# A nanobody against a response regulator's charged tail and leucine patch

Charged groups and exposed backbone give up water when a binder covers them, so they need polar partners in return, while leucines call for a close hydrocarbon fit. This site posed both problems side by side: a loop rich in serine and charged residues lay near leucines on the neighboring helices. The target was an Actinomycetes response regulator transcription factor, possibly just one domain of it, and the binder was a 126-residue nanobody. Every structure and binding effect described here came from computer modelling, not from measurement.

Target sequence: MSSREELTDRELSILRALQGPATQREIGAALFLSINTVKAYNKSLYRKLGVASRHDAVTAARELGLI

Starting nanobody: QVQLVESGGGLVQAGGSLRLSCAVSGRDFRRISVGWFRQAPGKEREFVAGIGPLPGRTYVADSAKGRFTISRDNAKNSVYLQMDSLKPEDTALYYCAADTKVNLRVSTRESDYDYWGQGTQVTVSS

Residues are numbered sequentially along each chain, without an antibody numbering scheme. In the starting model, the nanobody's third binding loop, CDR3, ran along the target's N-terminal tail from S2 to L7. CDR1 and CDR2 met the target's helical residues K48, L49 and L64. Each trial made one or two swaps in the working design, the best nanobody up to that point.

## The target's R4, L49 and L64

Trial 1 combined V102I and R109H in CDR3. V102 had hydrogen-bonded through its backbone to the target's R4, which R109 only grazed. The pair scored below the starting design. The model could not place the variant with confidence, so there were no new contacts to interpret and no way to separate the swaps.

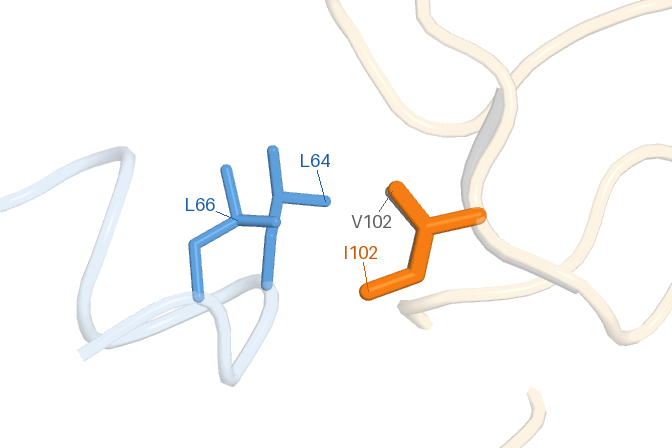
V102I near the target's L64 and L66, with the old side chain in gray, the new one in orange and target residues in blue. Only one of the repeated predictions is pictured each time, with dashes for its possible hydrogen bonds; the text goes by what most predictions agree on, which may be fewer bonds.

Trial 2 made the single swap L54A in CDR2, where the leucine had rested against the target's L49 and L64. The predicted effect was strongly negative, and no reliable pose emerged. Alanine keeps only one of leucine's four side-chain carbons, so it probably left too little to cover the two target leucines.

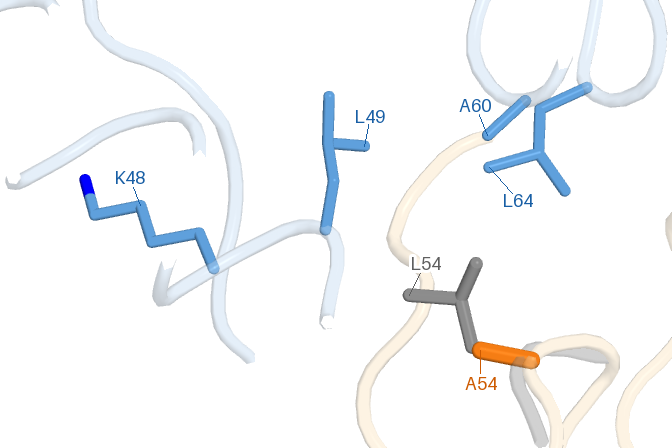
L54A, laid onto the earlier pose, with the target's K48, L49, A60 and L64.

Trial 3 paired V102Y with R105K in CDR3, changing the valine whose backbone bonded to the target's R4 and an arginine that lay against the target's E5. This was expected to hurt, and the binding arrangement was uncertain. Lysine kept the positive charge, whereas tyrosine added a bulky ring that might have been hard to accommodate.

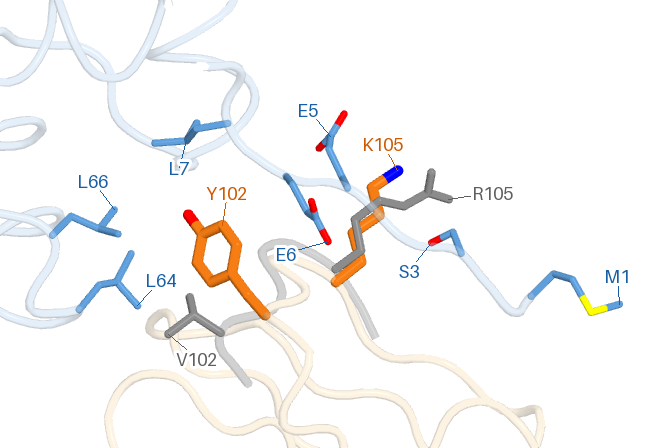
V102Y and R105K with the target's M1, S3, E5, E6, L7, L64 and L66.

## The edges of the tail and the helices

Trial 4 introduced D99S and R105E in CDR3. D99 had formed a salt bridge, a pairing of opposite charges, with the target's R4, while R105 touched the target's E5. The variant scored far below the working design and had no dependable pose. One swap removed R4's charge partner and the other would have set an acid beside an acid, so either could have been responsible.

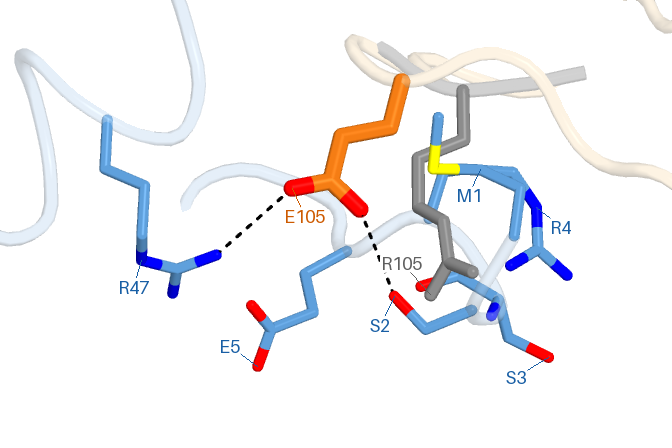
R105E with the target's M1, S2, S3, R4, E5 and R47.

Trial 5 joined R31I in CDR1 to V106S in CDR3. R31 had leaned on the target's L64 and hydrogen-bonded to its backbone; V106 had used its own backbone to bond with the target's S2 and S3. The swaps were expected to hurt badly, with the placement left in doubt. Isoleucine cannot supply a side-chain hydrogen bond, and serine might have loosened CDR3.

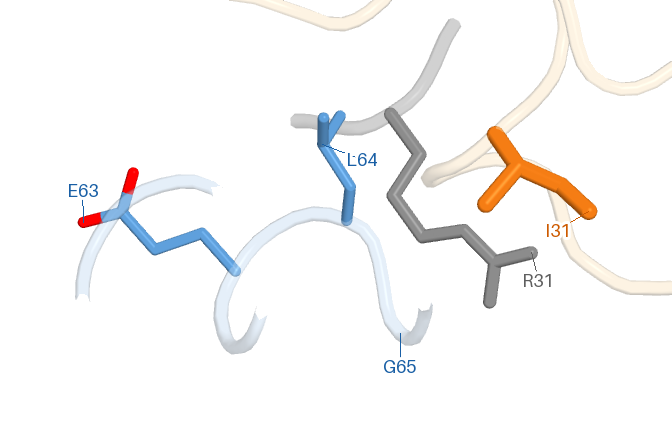
R31I beside the target's E63, L64 and G65.

In trial 6, R30S in CDR1 accompanied N103F in CDR3. R30 had hardly reached the target's L64, but N103 had bonded to the backbone of the target's S3 and E5 while resting on R4. The predicted effect was large and negative. Although no trustworthy complex was available, N103F was the likelier suspect: asparagine's amide can donate and accept hydrogen bonds, and a phenyl ring replaces neither function.

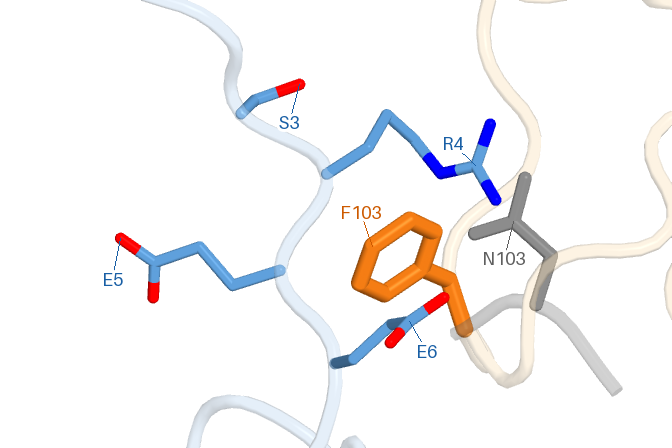
N103F with the target's S3, R4, E5 and E6.

Trial 7 made P53L in CDR2 and R105K in CDR3. The proline had touched the target's L64, and the arginine the target's E5. Together the swaps scored above the starting design, and both entered the working design. L53 still met L64, and K105 now lay against the target's S3 as well as E5. Leucine may have covered L64 better while lysine preserved a positive charge near E5. Neither was tested alone, but lysine's presence here suggested that tyrosine had been the trouble in trial 3.

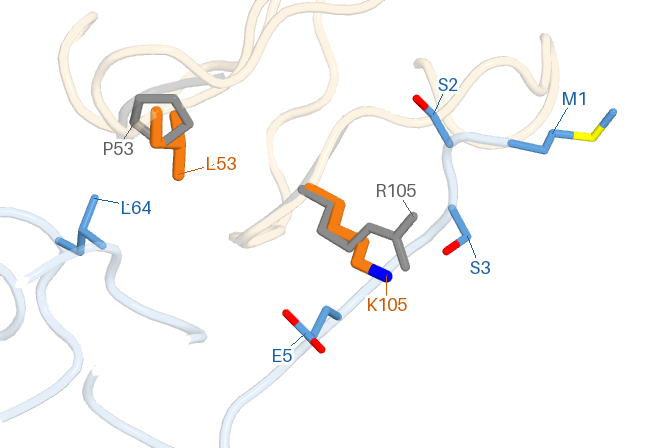
P53L and R105K with the target's M1, S2, S3, E5 and L64.

## Where the tail meets the helices

Trial 8 combined R31N in CDR1 with L104M in CDR3. R31 now bonded to the backbone of the target's E63 and still touched L64. L104 had made a backbone-to-backbone hydrogen bond with the target's E5 and nestled among E5, E6, L7, K48 and L49. The pair scored far below the working design, without a credible pose. Asparagine might have been too short to reach E63, or flexible methionine a poorer fit in that recess.

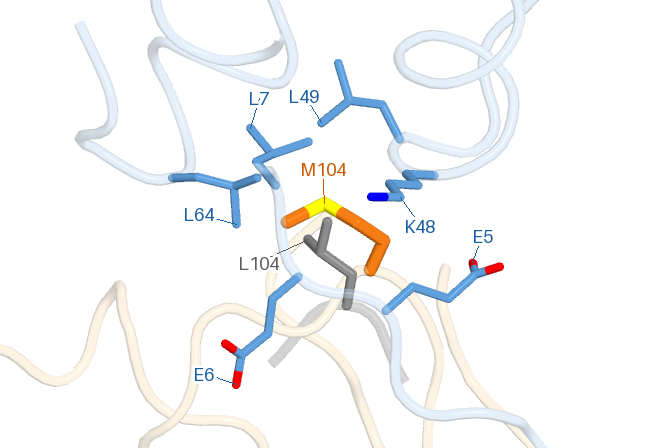
L104M among the target's E5, E6, L7, K48, L49 and L64.

Trial 9 changed only that nestled CDR3 leucine, with L104I. This was expected to hurt severely, and the model found no convincing placement. Isoleucine has the same atoms as leucine but branches closer to the backbone, so the difficulty was probably one of shape.

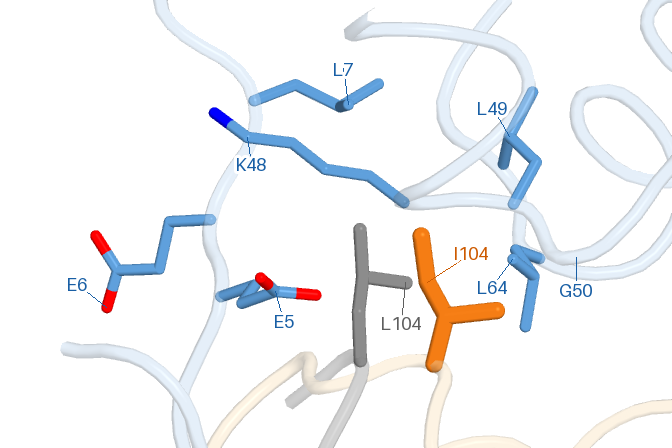
L104I among the target's E5, E6, L7, K48, L49, G50 and L64.

## Around the target's R4

Trial 10 made K101D and N103S in CDR3. K101 had bonded through its backbone to the target's R4, and N103 had engaged the target's backbone on either side of R4. The predicted effect was sharply negative and the pose unresolved. Serine may have been too short to reproduce asparagine's bonds, and aspartate would have added negative charge near the target's acidic E5 and E6.

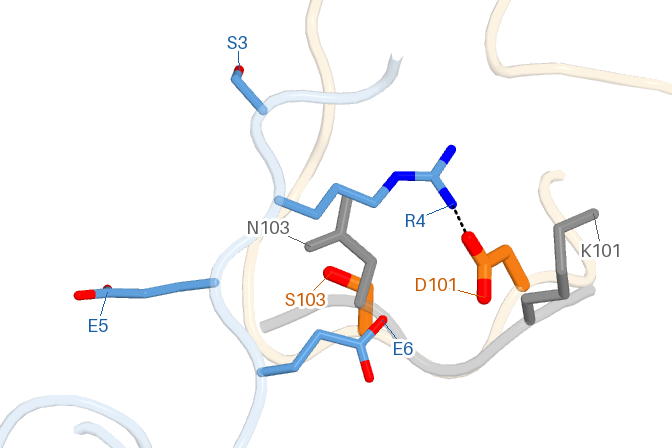
K101D and N103S with the target's S3, R4, E5 and E6.

Trial 11 tested D112T, at a CDR3 aspartate that had only brushed the target's R4. It scored far below the working design and could not be positioned reliably. So faint a contact did not explain the result, although the lost charge might have mattered to R4 or to the loop's own shape.

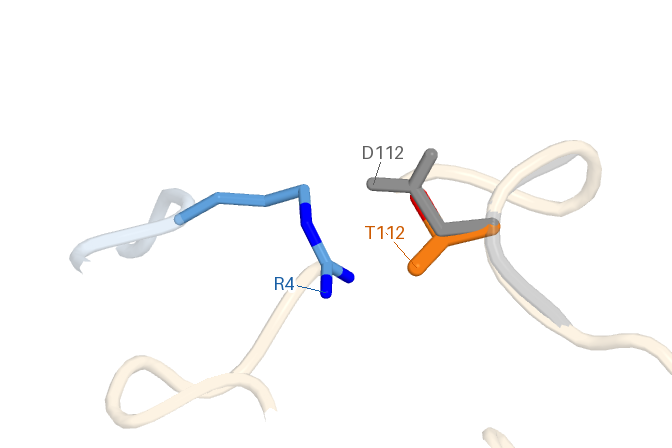
D112T, laid onto the earlier pose, near the target's R4.

## CDR2 and the flanks of CDR3

Trial 12 returned to CDR2 with L54I, where the leucine now rested on the target's L49. The swap was expected to help, and it joined the working design. I54 kept the L49 contact, while the nanobody's V106 lost its backbone bond to the target's S3. These contacts did not explain the gain. Taken with L54A, the result suggested that this position needed hydrophobic bulk and that isoleucine's shape suited it better.

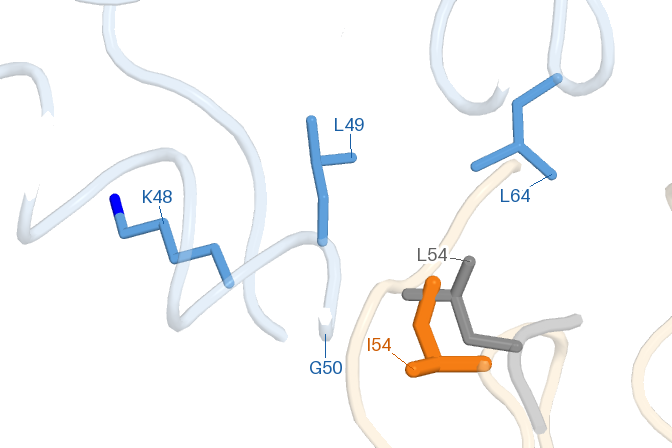
L54I with the target's K48, L49, G50 and L64.

Trial 13 brought together R57W in CDR2 and K105Y in CDR3. R57 had hydrogen-bonded to the backbone of the target's R47 and K48, and K105 had lain along the target's S3 and E5. The variant scored far below the working design, and its pose was doubtful. Two flexible, positive side chains had become rigid rings, either of which might have matched its polar surroundings poorly.

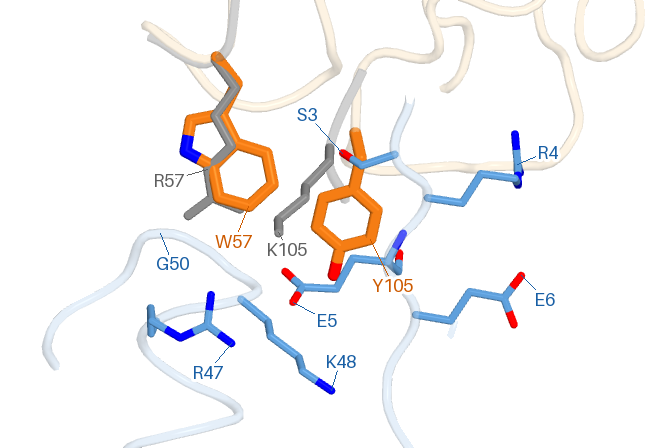
R57W and K105Y, laid onto the earlier pose, with the target's S3, R4, E5, E6, R47, K48 and G50.

Trial 14 paired L53R in CDR2 with S107D in CDR3. L53 had covered the target's L64, and S107 had hydrogen-bonded to the target's S2. The predicted effect was heavily negative, with no secure placement. Pressing a charge against a leucine is usually costly, though aspartate could also have disturbed the bond to S2.

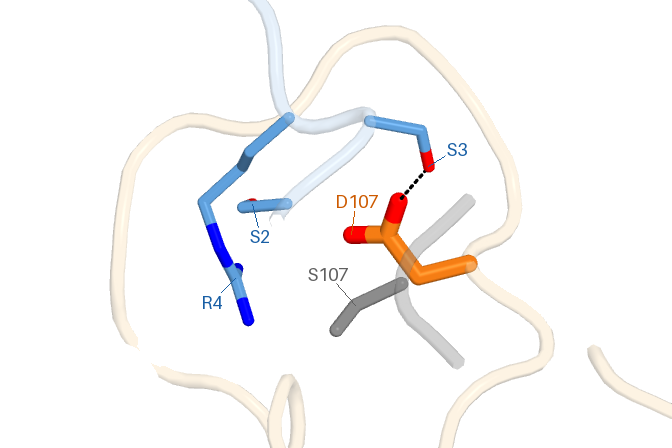
S107D beside the target's S2, S3 and R4.

## The recess and the salt bridge

Trial 15 made L104F alone, replacing the CDR3 leucine seated among the target's E5, E6, L7, K48 and L49. It was expected to hurt greatly, and no firm pose was found. The larger ring apparently did not fit with the loop as it then stood.

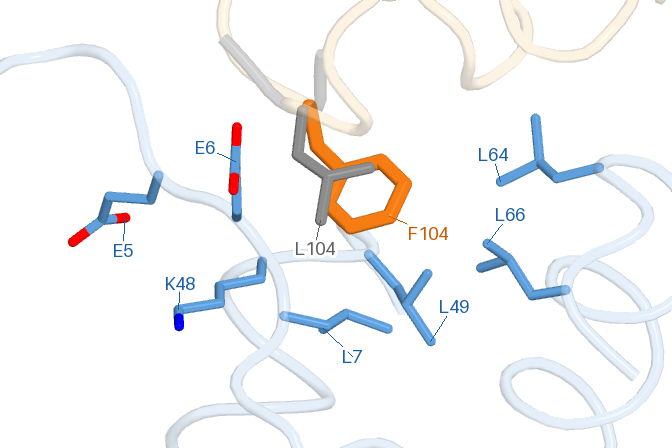
L104F among the target's E5, E6, L7, K48, L49, L64 and L66.

Trial 16 combined Y59I in CDR2 with D99N in CDR3. Y59 had bonded to the backbone of the target's M1, and D99 held the salt bridge to the target's R4. The pair scored far below the working design, leaving the complex ill-defined. Asparagine resembles aspartate but lacks its charge, so trial 4 and this one both hinted that position 99 needed an acid. Each, however, included a second swap.

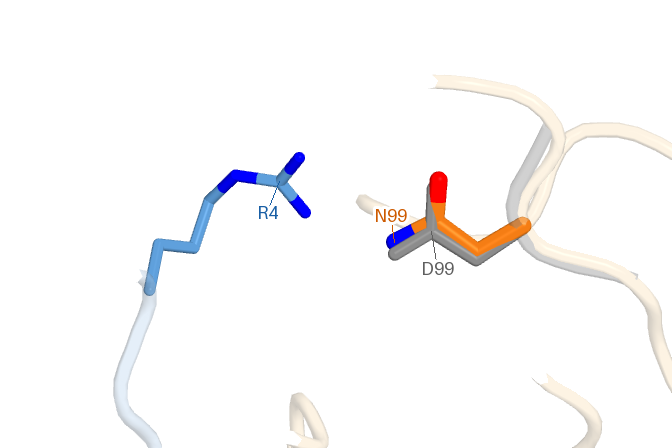
D99N, laid onto the earlier pose, near the target's R4.

Trial 17 made V102I and L104F in CDR3. V102 was by then only skimming the target's R4, E6, L64 and L66, while L104 still occupied its recess. The predicted effect was positive, and both swaps were carried forward. I102 settled against the target's L66, and F104 kept all of leucine's contacts, including the backbone bond to E5, while also reaching L66.

L104F alone had scored far below the same working design, so the outcome depended on I102. Its extra carbon may have completed a hydrophobic cluster or shifted the loop enough to admit the ring. V102I was never tested alone, and its pairing with R109H had been expected to hurt.

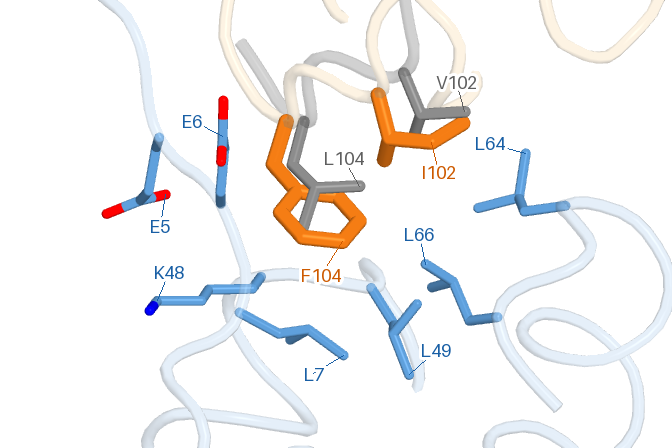
V102I and L104F with the target's E5, E6, L7, K48, L49, L64 and L66.

Trial 18 introduced Y59E in CDR2 and D99E in CDR3. Y59 now made only glancing contact with the target's M1, and D99 still paired with the target's R4. The variant scored above the working design and replaced it. E59 had no lasting target contact, while E99 retained the salt bridge. Elsewhere in the nanobody, I102 gained a backbone bond to R4, and K101 gained a salt bridge to the target's E6 but also came near R4's like charge. D112 lost a salt bridge to R4. The longer acid may have repositioned R4 favorably, though a contribution from E59 could not be excluded.

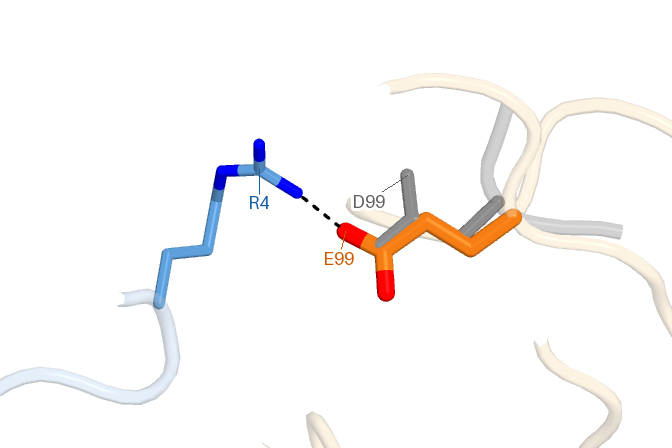
D99E with the target's R4.

Trial 19 paired I54T in CDR2 with N103R in CDR3. I54 had rested on the target's L49, and N103 on R4, with bonds to the backbone of the target's S3 and E5. The swaps were expected to hurt considerably, and the model gave no assured pose. Threonine offered less hydrophobic surface, and arginine probably overshot asparagine's partners while bringing positive charge close to R4.

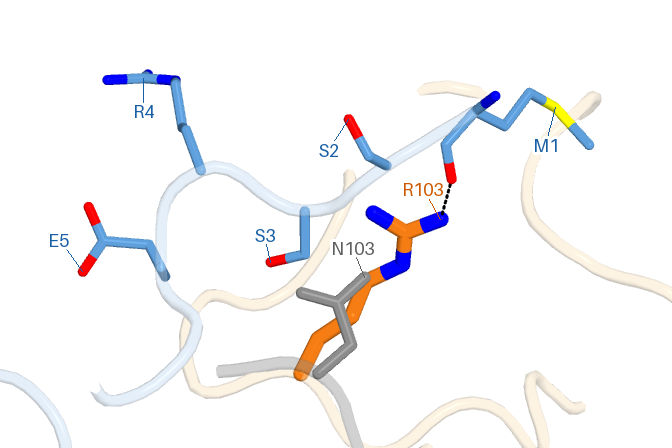
N103R with the target's M1, S2, S3, R4 and E5.

## The interface as a whole

The best design came from trial 18 and carried P53L, L54I, Y59E, D99E, V102I, L104F and R105K. It scored far above the starting nanobody, and its interface was modelled with confidence.

Final nanobody: QVQLVESGGGLVQAGGSLRLSCAVSGRDFRRISVGWFRQAPGKEREFVAGIGLIPGRTEVADSAKGRFTISRDNAKNSVYLQMDSLKPEDTALYYCAAETKINFKVSTRESDYDYWGQGTQVTVSS

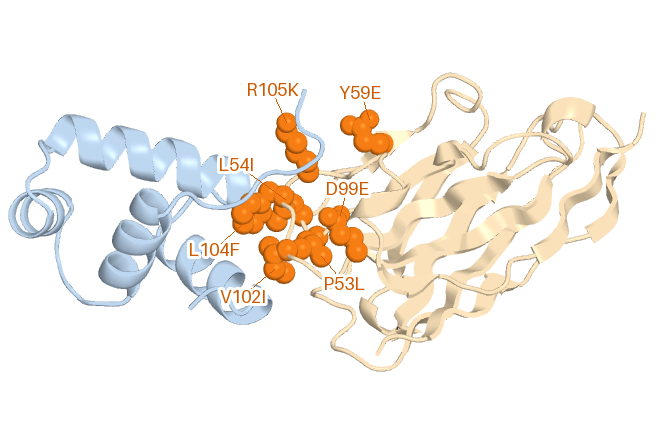
The final complex, with the target in pale blue, the nanobody in pale orange and side chains that differ from the start as orange spheres.

Along the target's tail, the predictions favored polar partners: an acid at nanobody position 99 for R4, N103 for the backbone of S3 and E5, and lysines at 101 and 105 near E6 and E5. The nanobody's D112 was worth keeping despite its light contact. On the helices, the favored design used the long reach of R31 and R57 to bond with the target's backbone at E63, R47 and K48. Most of these preferences rested on paired swaps and remained tentative.

Over the target's leucines, the predictions favored closely fitted hydrophobic side chains: L53 on L64, I54 on L49, and I102 with F104 around L66, the ring also filling the recess by L7, K48 and L49. They argued against shrinking position 54, or putting isoleucine at 104 or phenylalanine there without I102. Less directly, they also disfavored neutralizing position 99, replacing N103, and placing a charge on the target's L64.